Researcher: The target is a bacterial HicB family antitoxin from a type II toxin-antitoxin system.

Target sequence: MTDAARYPAQVFWTDQDEGFVAVAVDLPGCSAFGESQQEAINELQNAIRAWIKAATEAGNSIPDPSKPVEQSPHSGKLLLRMPKALHSKLAASAVAESVSLNQYIIYLLTQSQTERSLKSRSAKTSRVA

Starting minibinder: MTYKELFKLQRKAIDAVEEFLGFYSIAKKSEGEEKKKAIEEMKKLQKEMEELFEEREKNGNKLSYPLGFMEFLVNLSKDKIKELEQ

This is the structural model for those sequences.
Amino acid sequence: MTDAARYPAQVFWTDQDEGFVAVAVDLPGCSAFGESQQEAINELQNAIRAWIKAATEAGNSIPDPSKPVEQSPHSGKLLLRMPKALHSKLAASAVAESVSLNQYIIYLLTQSQTERSLKSRSAKTSRVA
Amino acid sequence: MTYKELFKLQRKAIDAVEEFLGFYSIAKKSEGEEKKKAIEEMKKLQKEMEELFEEREKNGNKLSYPLGFMEFLVNLSKDKIKELEQ
């Protein structure tokens, strides 16, 4: 049984009520209101507990709490510059596989990275893209 | 309806569903008259939840975030009563 406090909450000011709406981003329809952020979060925890209890009785799966976005020193974005001939070959291969150029490049990089990991490197650290 | 007013309805619906599930547990473990009495209490609570949801619906789409939790509670309560009366 997952503690209600482990679910991420988004808390918003609303001018209409001059107060705060708290939303459990992982639990559809689960929200609450308070006149302070603390009150809204407390009421949201009550709503989360009720949501989980009701979903359990319905036989529904209960979403796990979302993890925070991991802060990586690398954004996952980069600019590649390459010879025209390589670019042309990659583009033709991507068309042949019915995928985007970006998808095809990612496939090749992942495959190569995995193969290098299996040759006596720590596979776990090398498999993270 | 404001979020303040909606939250009061939601709190009542949450209290009702907790009591409803208590009677549901009794009904699943019981036979005969005890089961029938538990189902009768469940029906009263389902009606209460339905009335709370209908009061929410009278106020239309004024709120920015959909609050589908009360509708889910009404549907859950109806389904559990049907299950027991099969």

Modeller: None of these binders has been made or tested; all structures and binding effects are computed predictions.

Researcher: Summarise what the binder substitution Q10L means for binding.

Modeller: Reduced binding is predicted. Q10, in the binder's first helix, hydrogen-bonds to the backbone of target S31. Leucine's side chain cannot do that, which may be why the variant has no reliable placement. The starting design remains the baseline.

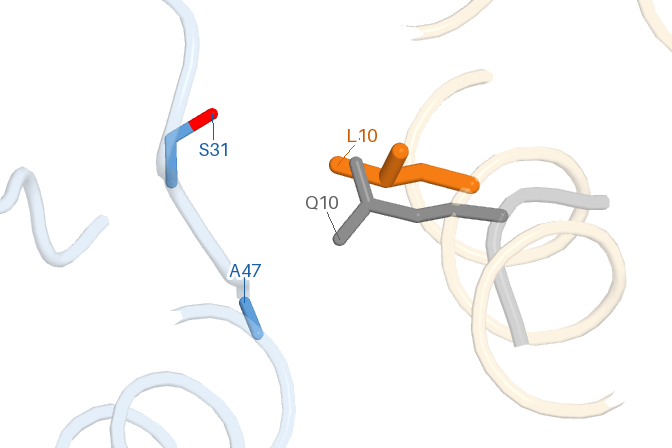
Q10L near target S31 and A47, with the old side chain gray, the new one orange and target residues blue. The close-ups each come from a single predicted structure, whose polar contacts are dashed; some don't hold up in repeat predictions, and the text doesn't count them.

Researcher: Say whether K4V, Y24R, K62L and F69V together raise binding.

Modeller: They don't; predicted binding falls sharply, and no convincing complex forms. In the baseline, K4 makes a salt bridge with target E35, and F69, in the third helix, rests against target A50 and W51. Valine lacks the charge of one and the reach of the other, though no substitution can be blamed individually.

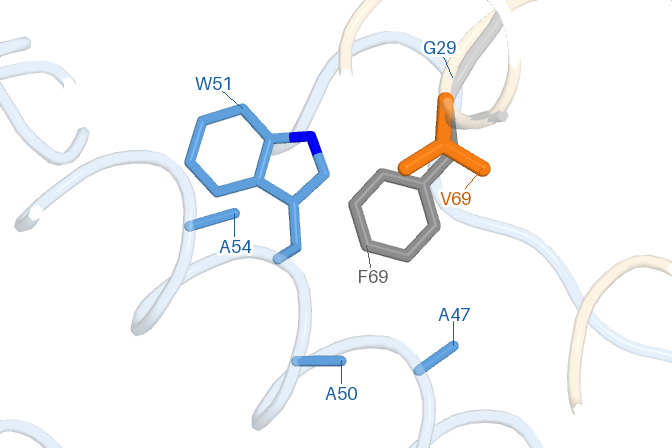
F69V with target G29, A47, A50, W51 and A54.

Researcher: How would binding shift with E18M, F72D and K80S?

Modeller: It would likely weaken greatly, leaving the binder's position uncertain. F72 covers target A54, A55 and A58, a nonpolar patch probably hostile to aspartate. Serine is also likely too short to keep K80's hydrogen bond to the backbone of target E57.

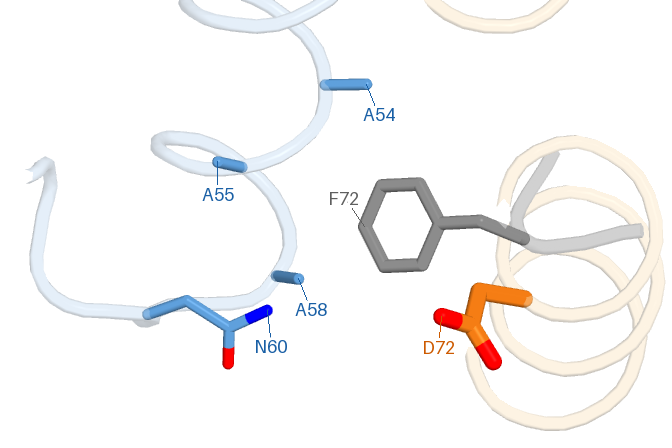
F72D with target A54, A55, A58 and N60.

Researcher: Predict how M1N, K4E, Y24K and L67S affect complex formation.

Modeller: It is predicted to be disfavoured. Position 4 loses its contacts with target F33 and E35, plausibly because the two glutamates repel. Loop residue 67 also stops grazing target G29 and S31.

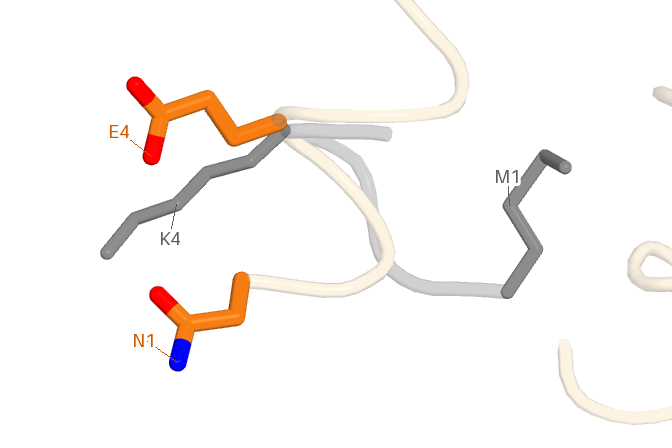
K4E and M1N, with no target residue near enough to draw.

Researcher: What is the binding consequence of F7L?

Modeller: Weaker predicted binding, without a dependable pose. F7 lies against target A32 and F33, in a strand. Leucine is hydrophobic too, so the flat ring's shape may be what matters.

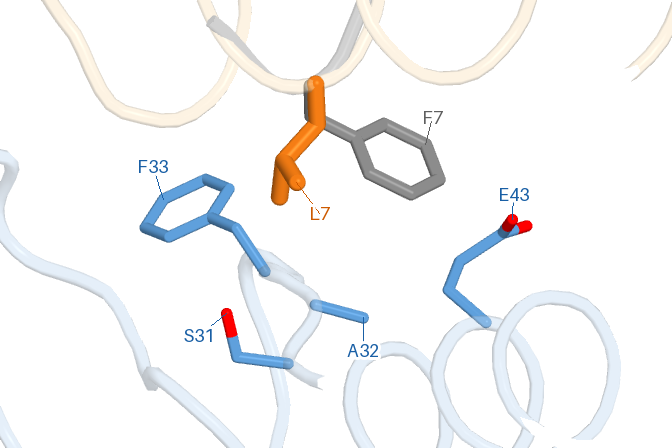
F7L with target S31, A32, F33 and E43.

Researcher: Do E18D and F72L raise binding?

Modeller: They don't; predicted binding is about flat. L72 leaves the alanine patch and only brushes target W51. Meanwhile the binder shifts, D18 forms a salt bridge with target K53, and binder T2 and K4 gain hydrogen bonds to target D17. Gains may offset losses, and the baseline stands.

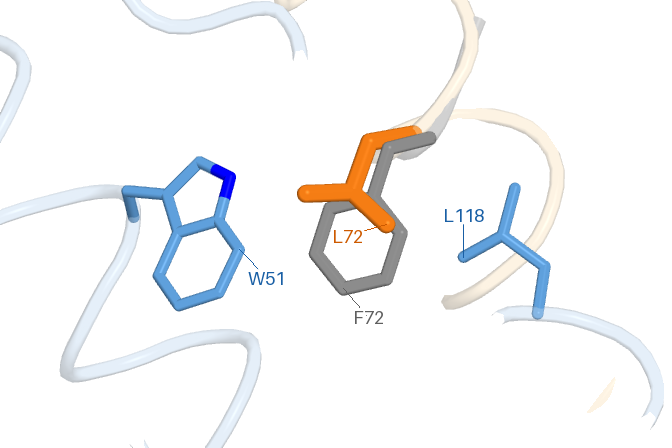
F72L with target W51 and L118.

Researcher: How would binding shift if the binder took on G68P, L73I and K80L?

Modeller: It would likely weaken, and no clear arrangement emerges. Leucine cannot supply K80's hydrogen bond to target E57, and proline may strain the loop at 68, but this step cannot separate those effects.

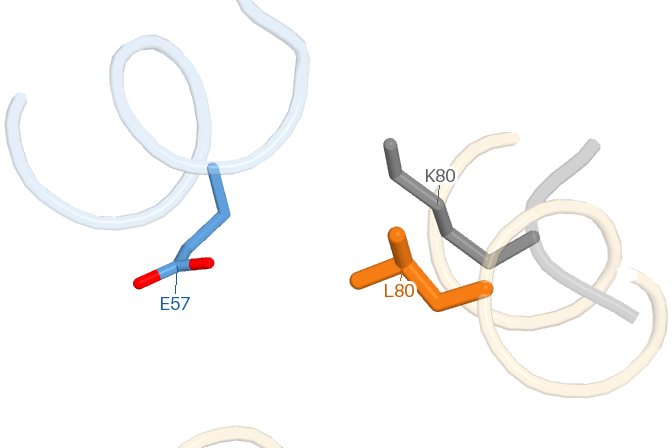
K80L with target E57.

Researcher: Predict the outcome of R11K on complex formation.

Modeller: It is predicted to be favoured. Lysine keeps the salt bridge with target E43 as the binder repositions: T2 gains contacts with target Q16 and D17, including a hydrogen bond, while Y3 leaves target F33. The shorter cation may permit a better seating. This becomes the baseline.

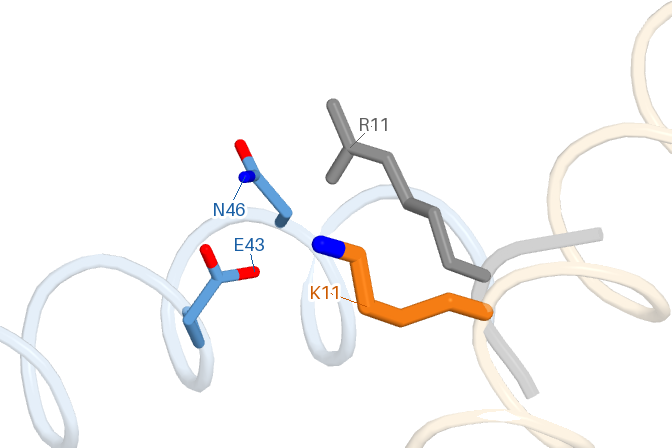
R11K with target E43 and N46.

Researcher: Summarise the effect of F7H, E57K and G60S in the binder.

Modeller: Enhanced binding is predicted, and all three carry forward. H7 keeps phenylalanine's contacts with target A32, F33 and E43 and adds a hydrogen bond to that glutamate, while binder K4 settles against target D17. Binder positions 57 and 60 make no lasting contact, so the polar ring is a plausible but unisolated cause.

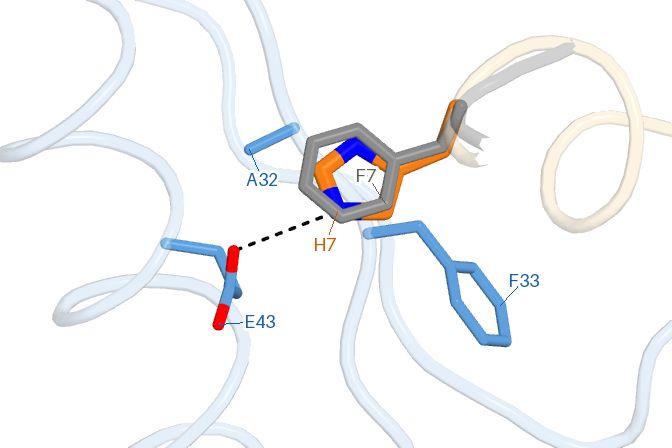
F7H with target A32, F33 and E43.

Researcher: Say whether I14N with E18M raises binding.

Modeller: It does in the prediction, and both join the baseline. Where E18 had no stable contact, M18 lies against target A50 and K53, whose long hydrocarbon stem can suit methionine. That may outweigh the losses as the binder moves: position 14 keeps target A50 but leaves A47, Q10's hydrogen bond goes, and F69 and L76 lose some packing.

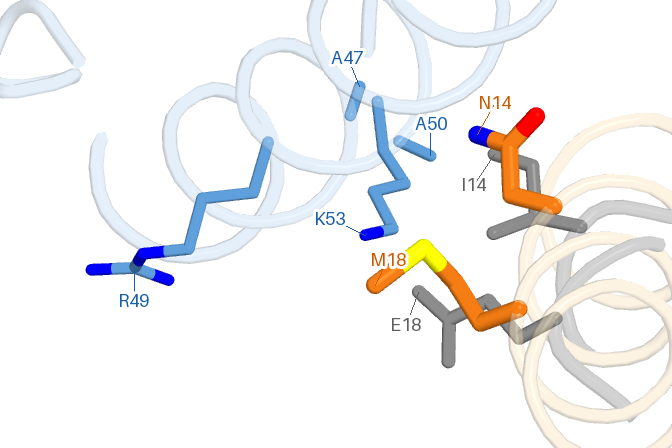
I14N and E18M with target A47, R49, A50 and K53.

Researcher: How would binding respond to K4L, Y65F, L67K and F72W?

Modeller: It would probably weaken a great deal, despite new contacts from F65 to target V23 and S31. L4 keeps its packing but loses the salt bridge to target E35. In the altered pose, W72 trades target A54 for N60, perhaps because it is too bulky for the original seat.

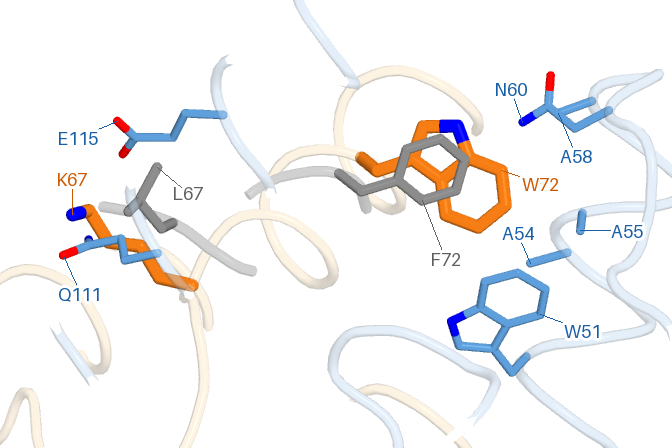
F72W and L67K with target W51, A54, A55, A58, N60, Q111 and E115.

Researcher: Predict how K11N, L21N, L63Y and S64T affect complex formation.

Modeller: It is predicted to be strongly disfavoured, with no trustworthy placement. N11 lacks the charge that pairs with target E43, and N21 replaces a leucine lying along target K53 and E57. Either loss could contribute.

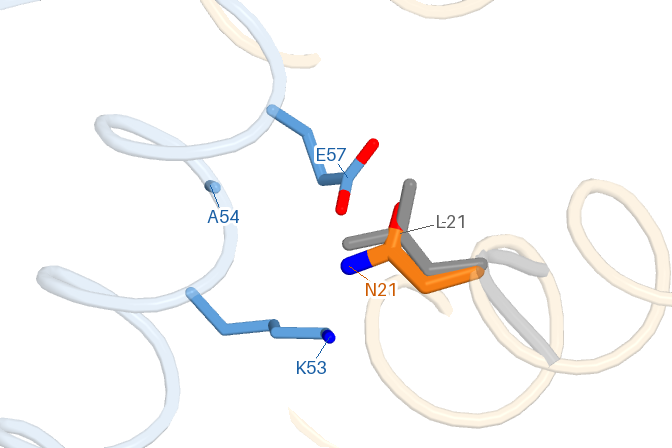
L21N with target K53, A54 and E57.

Researcher: Summarise the consequence of Y3A, L67V, F69L and L76D.

Modeller: Greatly reduced predicted binding, and an unresolved pose. Alanine removes the ring that sits against target F12, T14 and V21. Position 69 shrinks beside target W51, and D76 brings charge to where leucine covers target A54 and A58. Both hydrophobic regions probably suffer.

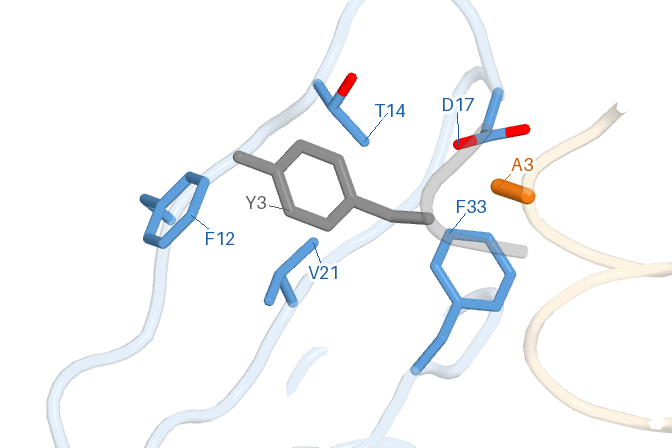
Y3A with target F12, T14, D17, V21 and F33.

Researcher: Do K4R, Y24F, S64R and F69L raise binding?

Modeller: They don't; they lower it steeply in the prediction. R4 retains lysine's contacts and adds a hydrogen bond to the backbone of target D17. The binder shifts, and L69 keeps target W51 but loses A54. These modest changes don't fully explain so large a drop.

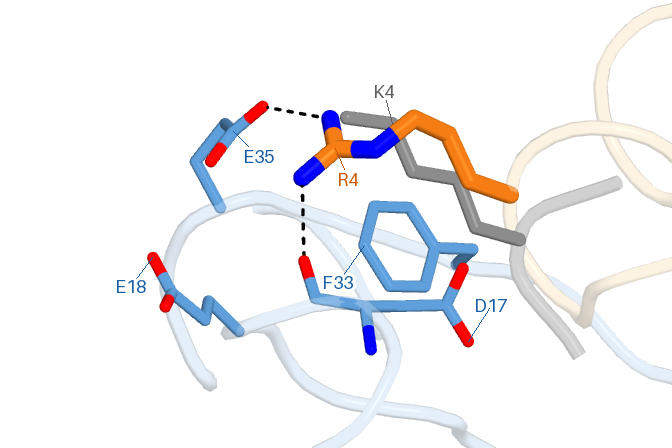
K4R with target D17, E18, F33 and E35.

Researcher: How would binding shift with N14S, M18E, S64K and Y65P?

Modeller: It would likely become much weaker. S14 and E18 only skim target A50 and K53, respectively. As the binder moves, Y3 loses its packing with target T14, and K80 with target E57. This fits a useful role for M18, though the loop proline could also matter.

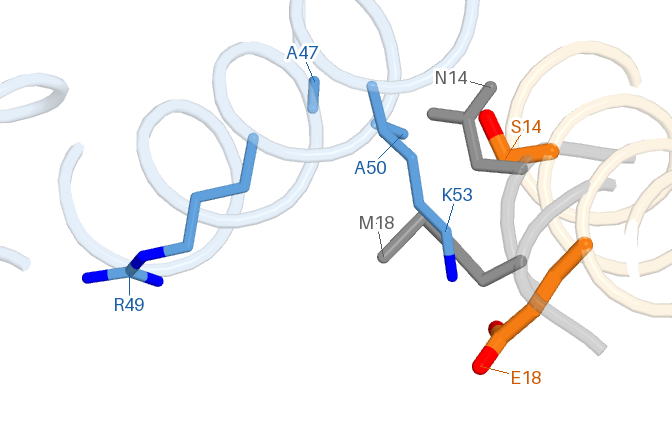
M18E and N14S with target A47, R49, A50 and K53.

Researcher: Predict the outcome of L21D, L63H and S64N.

Modeller: Complex formation is predicted to be heavily disfavoured, with no settled geometry. Aspartate would replace leucine's nonpolar contact with a negative charge near target E57, a likely source of repulsion. The two loop positions have little contact to lose.

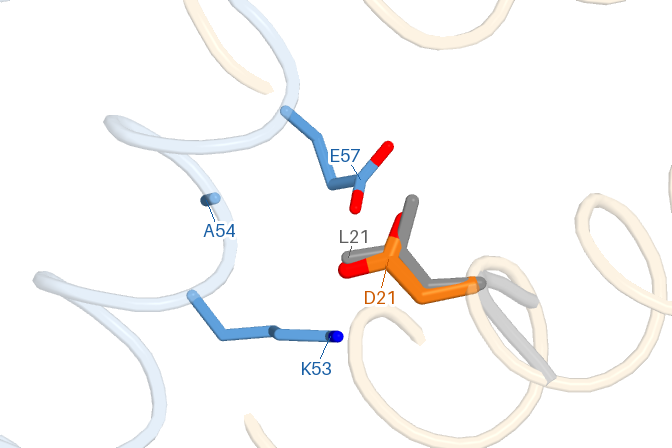
L21D with target K53, A54 and E57.

Researcher: What do L21A and K62M mean for binding?

Modeller: Much reduced predicted binding, and the binder cannot be placed reliably. K62 has no persistent target contact, so suspicion falls on position 21. Alanine adds no charge, suggesting that lost bulk against target K53 and E57 is itself costly.

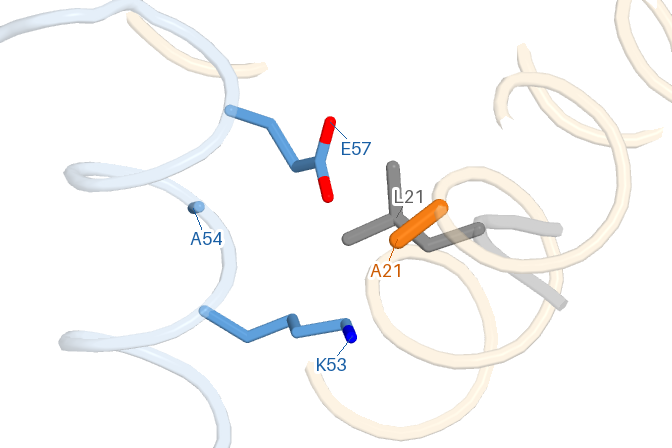
L21A with target K53, A54 and E57.

Researcher: Say whether D15E, L21F, Y65K and D79S raise binding.

Modeller: They are predicted to, and all four are kept. F21 lies along target K53 and E57 as leucine does, perhaps covering their stems more fully. The other three make no regular contact. With the binder reseated, K11 adds packing against target E43 and F72 leaves target A55. The credit belongs to the combination.

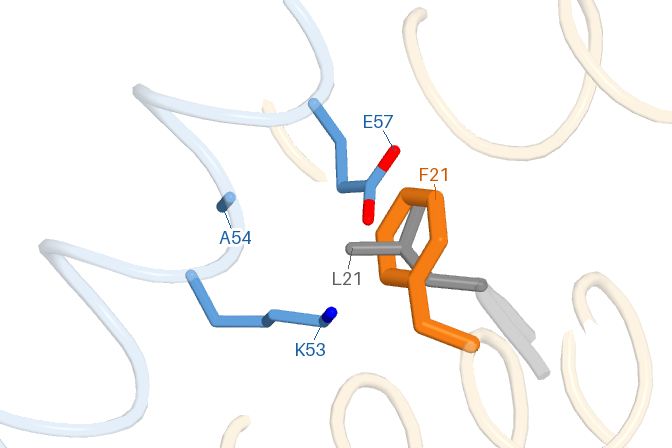
L21F with target K53, A54 and E57.

Researcher: Which design is best overall?

Modeller: The baseline from that step, which is predicted to bind far better than the start. It carries F7H, R11K, I14N, D15E, E18M, L21F, E57K, G60S, Y65K and D79S.

Final sequence: MTYKELHKLQKKANEAVMEFFGFYSIAKKSEGEEKKKAIEEMKKLQKEMEELFEERKKNSNKLSKPLGFMEFLVNLSKSKIKELEQ

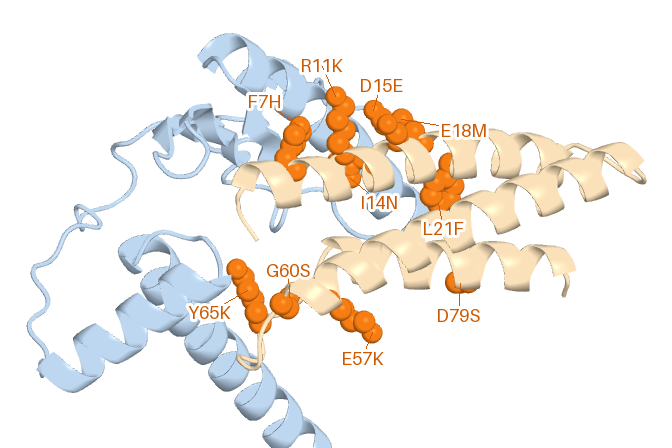
The final complex, with the target pale blue, the binder pale orange and side chains that differ from the start as orange spheres.

Researcher: What does this target want from a binder?

Modeller: Against the target's strands, the predictions favour rings: tyrosine at binder position 3 and histidine at 7, whose hydrogen bond in the final complex goes to the backbone of target F33. They favour lysines at 4 and 11, facing target E35 and E43, while binder residues 2 to 4 hydrogen-bond to target D17.

Along the target helix from A50 to A58, they favour substantial nonpolar side chains: binder M18, F21, F69, F72 and L76. At the edges, N14 touches target A50 and K80 reaches the backbone of target E57.

The predictions argue against leucine at 7, small or polar residues at 21, smaller side chains at 3 and 69, and acids at 4, 72 or 76. Even arginine at 4 and tryptophan at 72 appear only in poorer variants. Most of these preferences are inferred from combined substitutions, so they are less certain for any single position.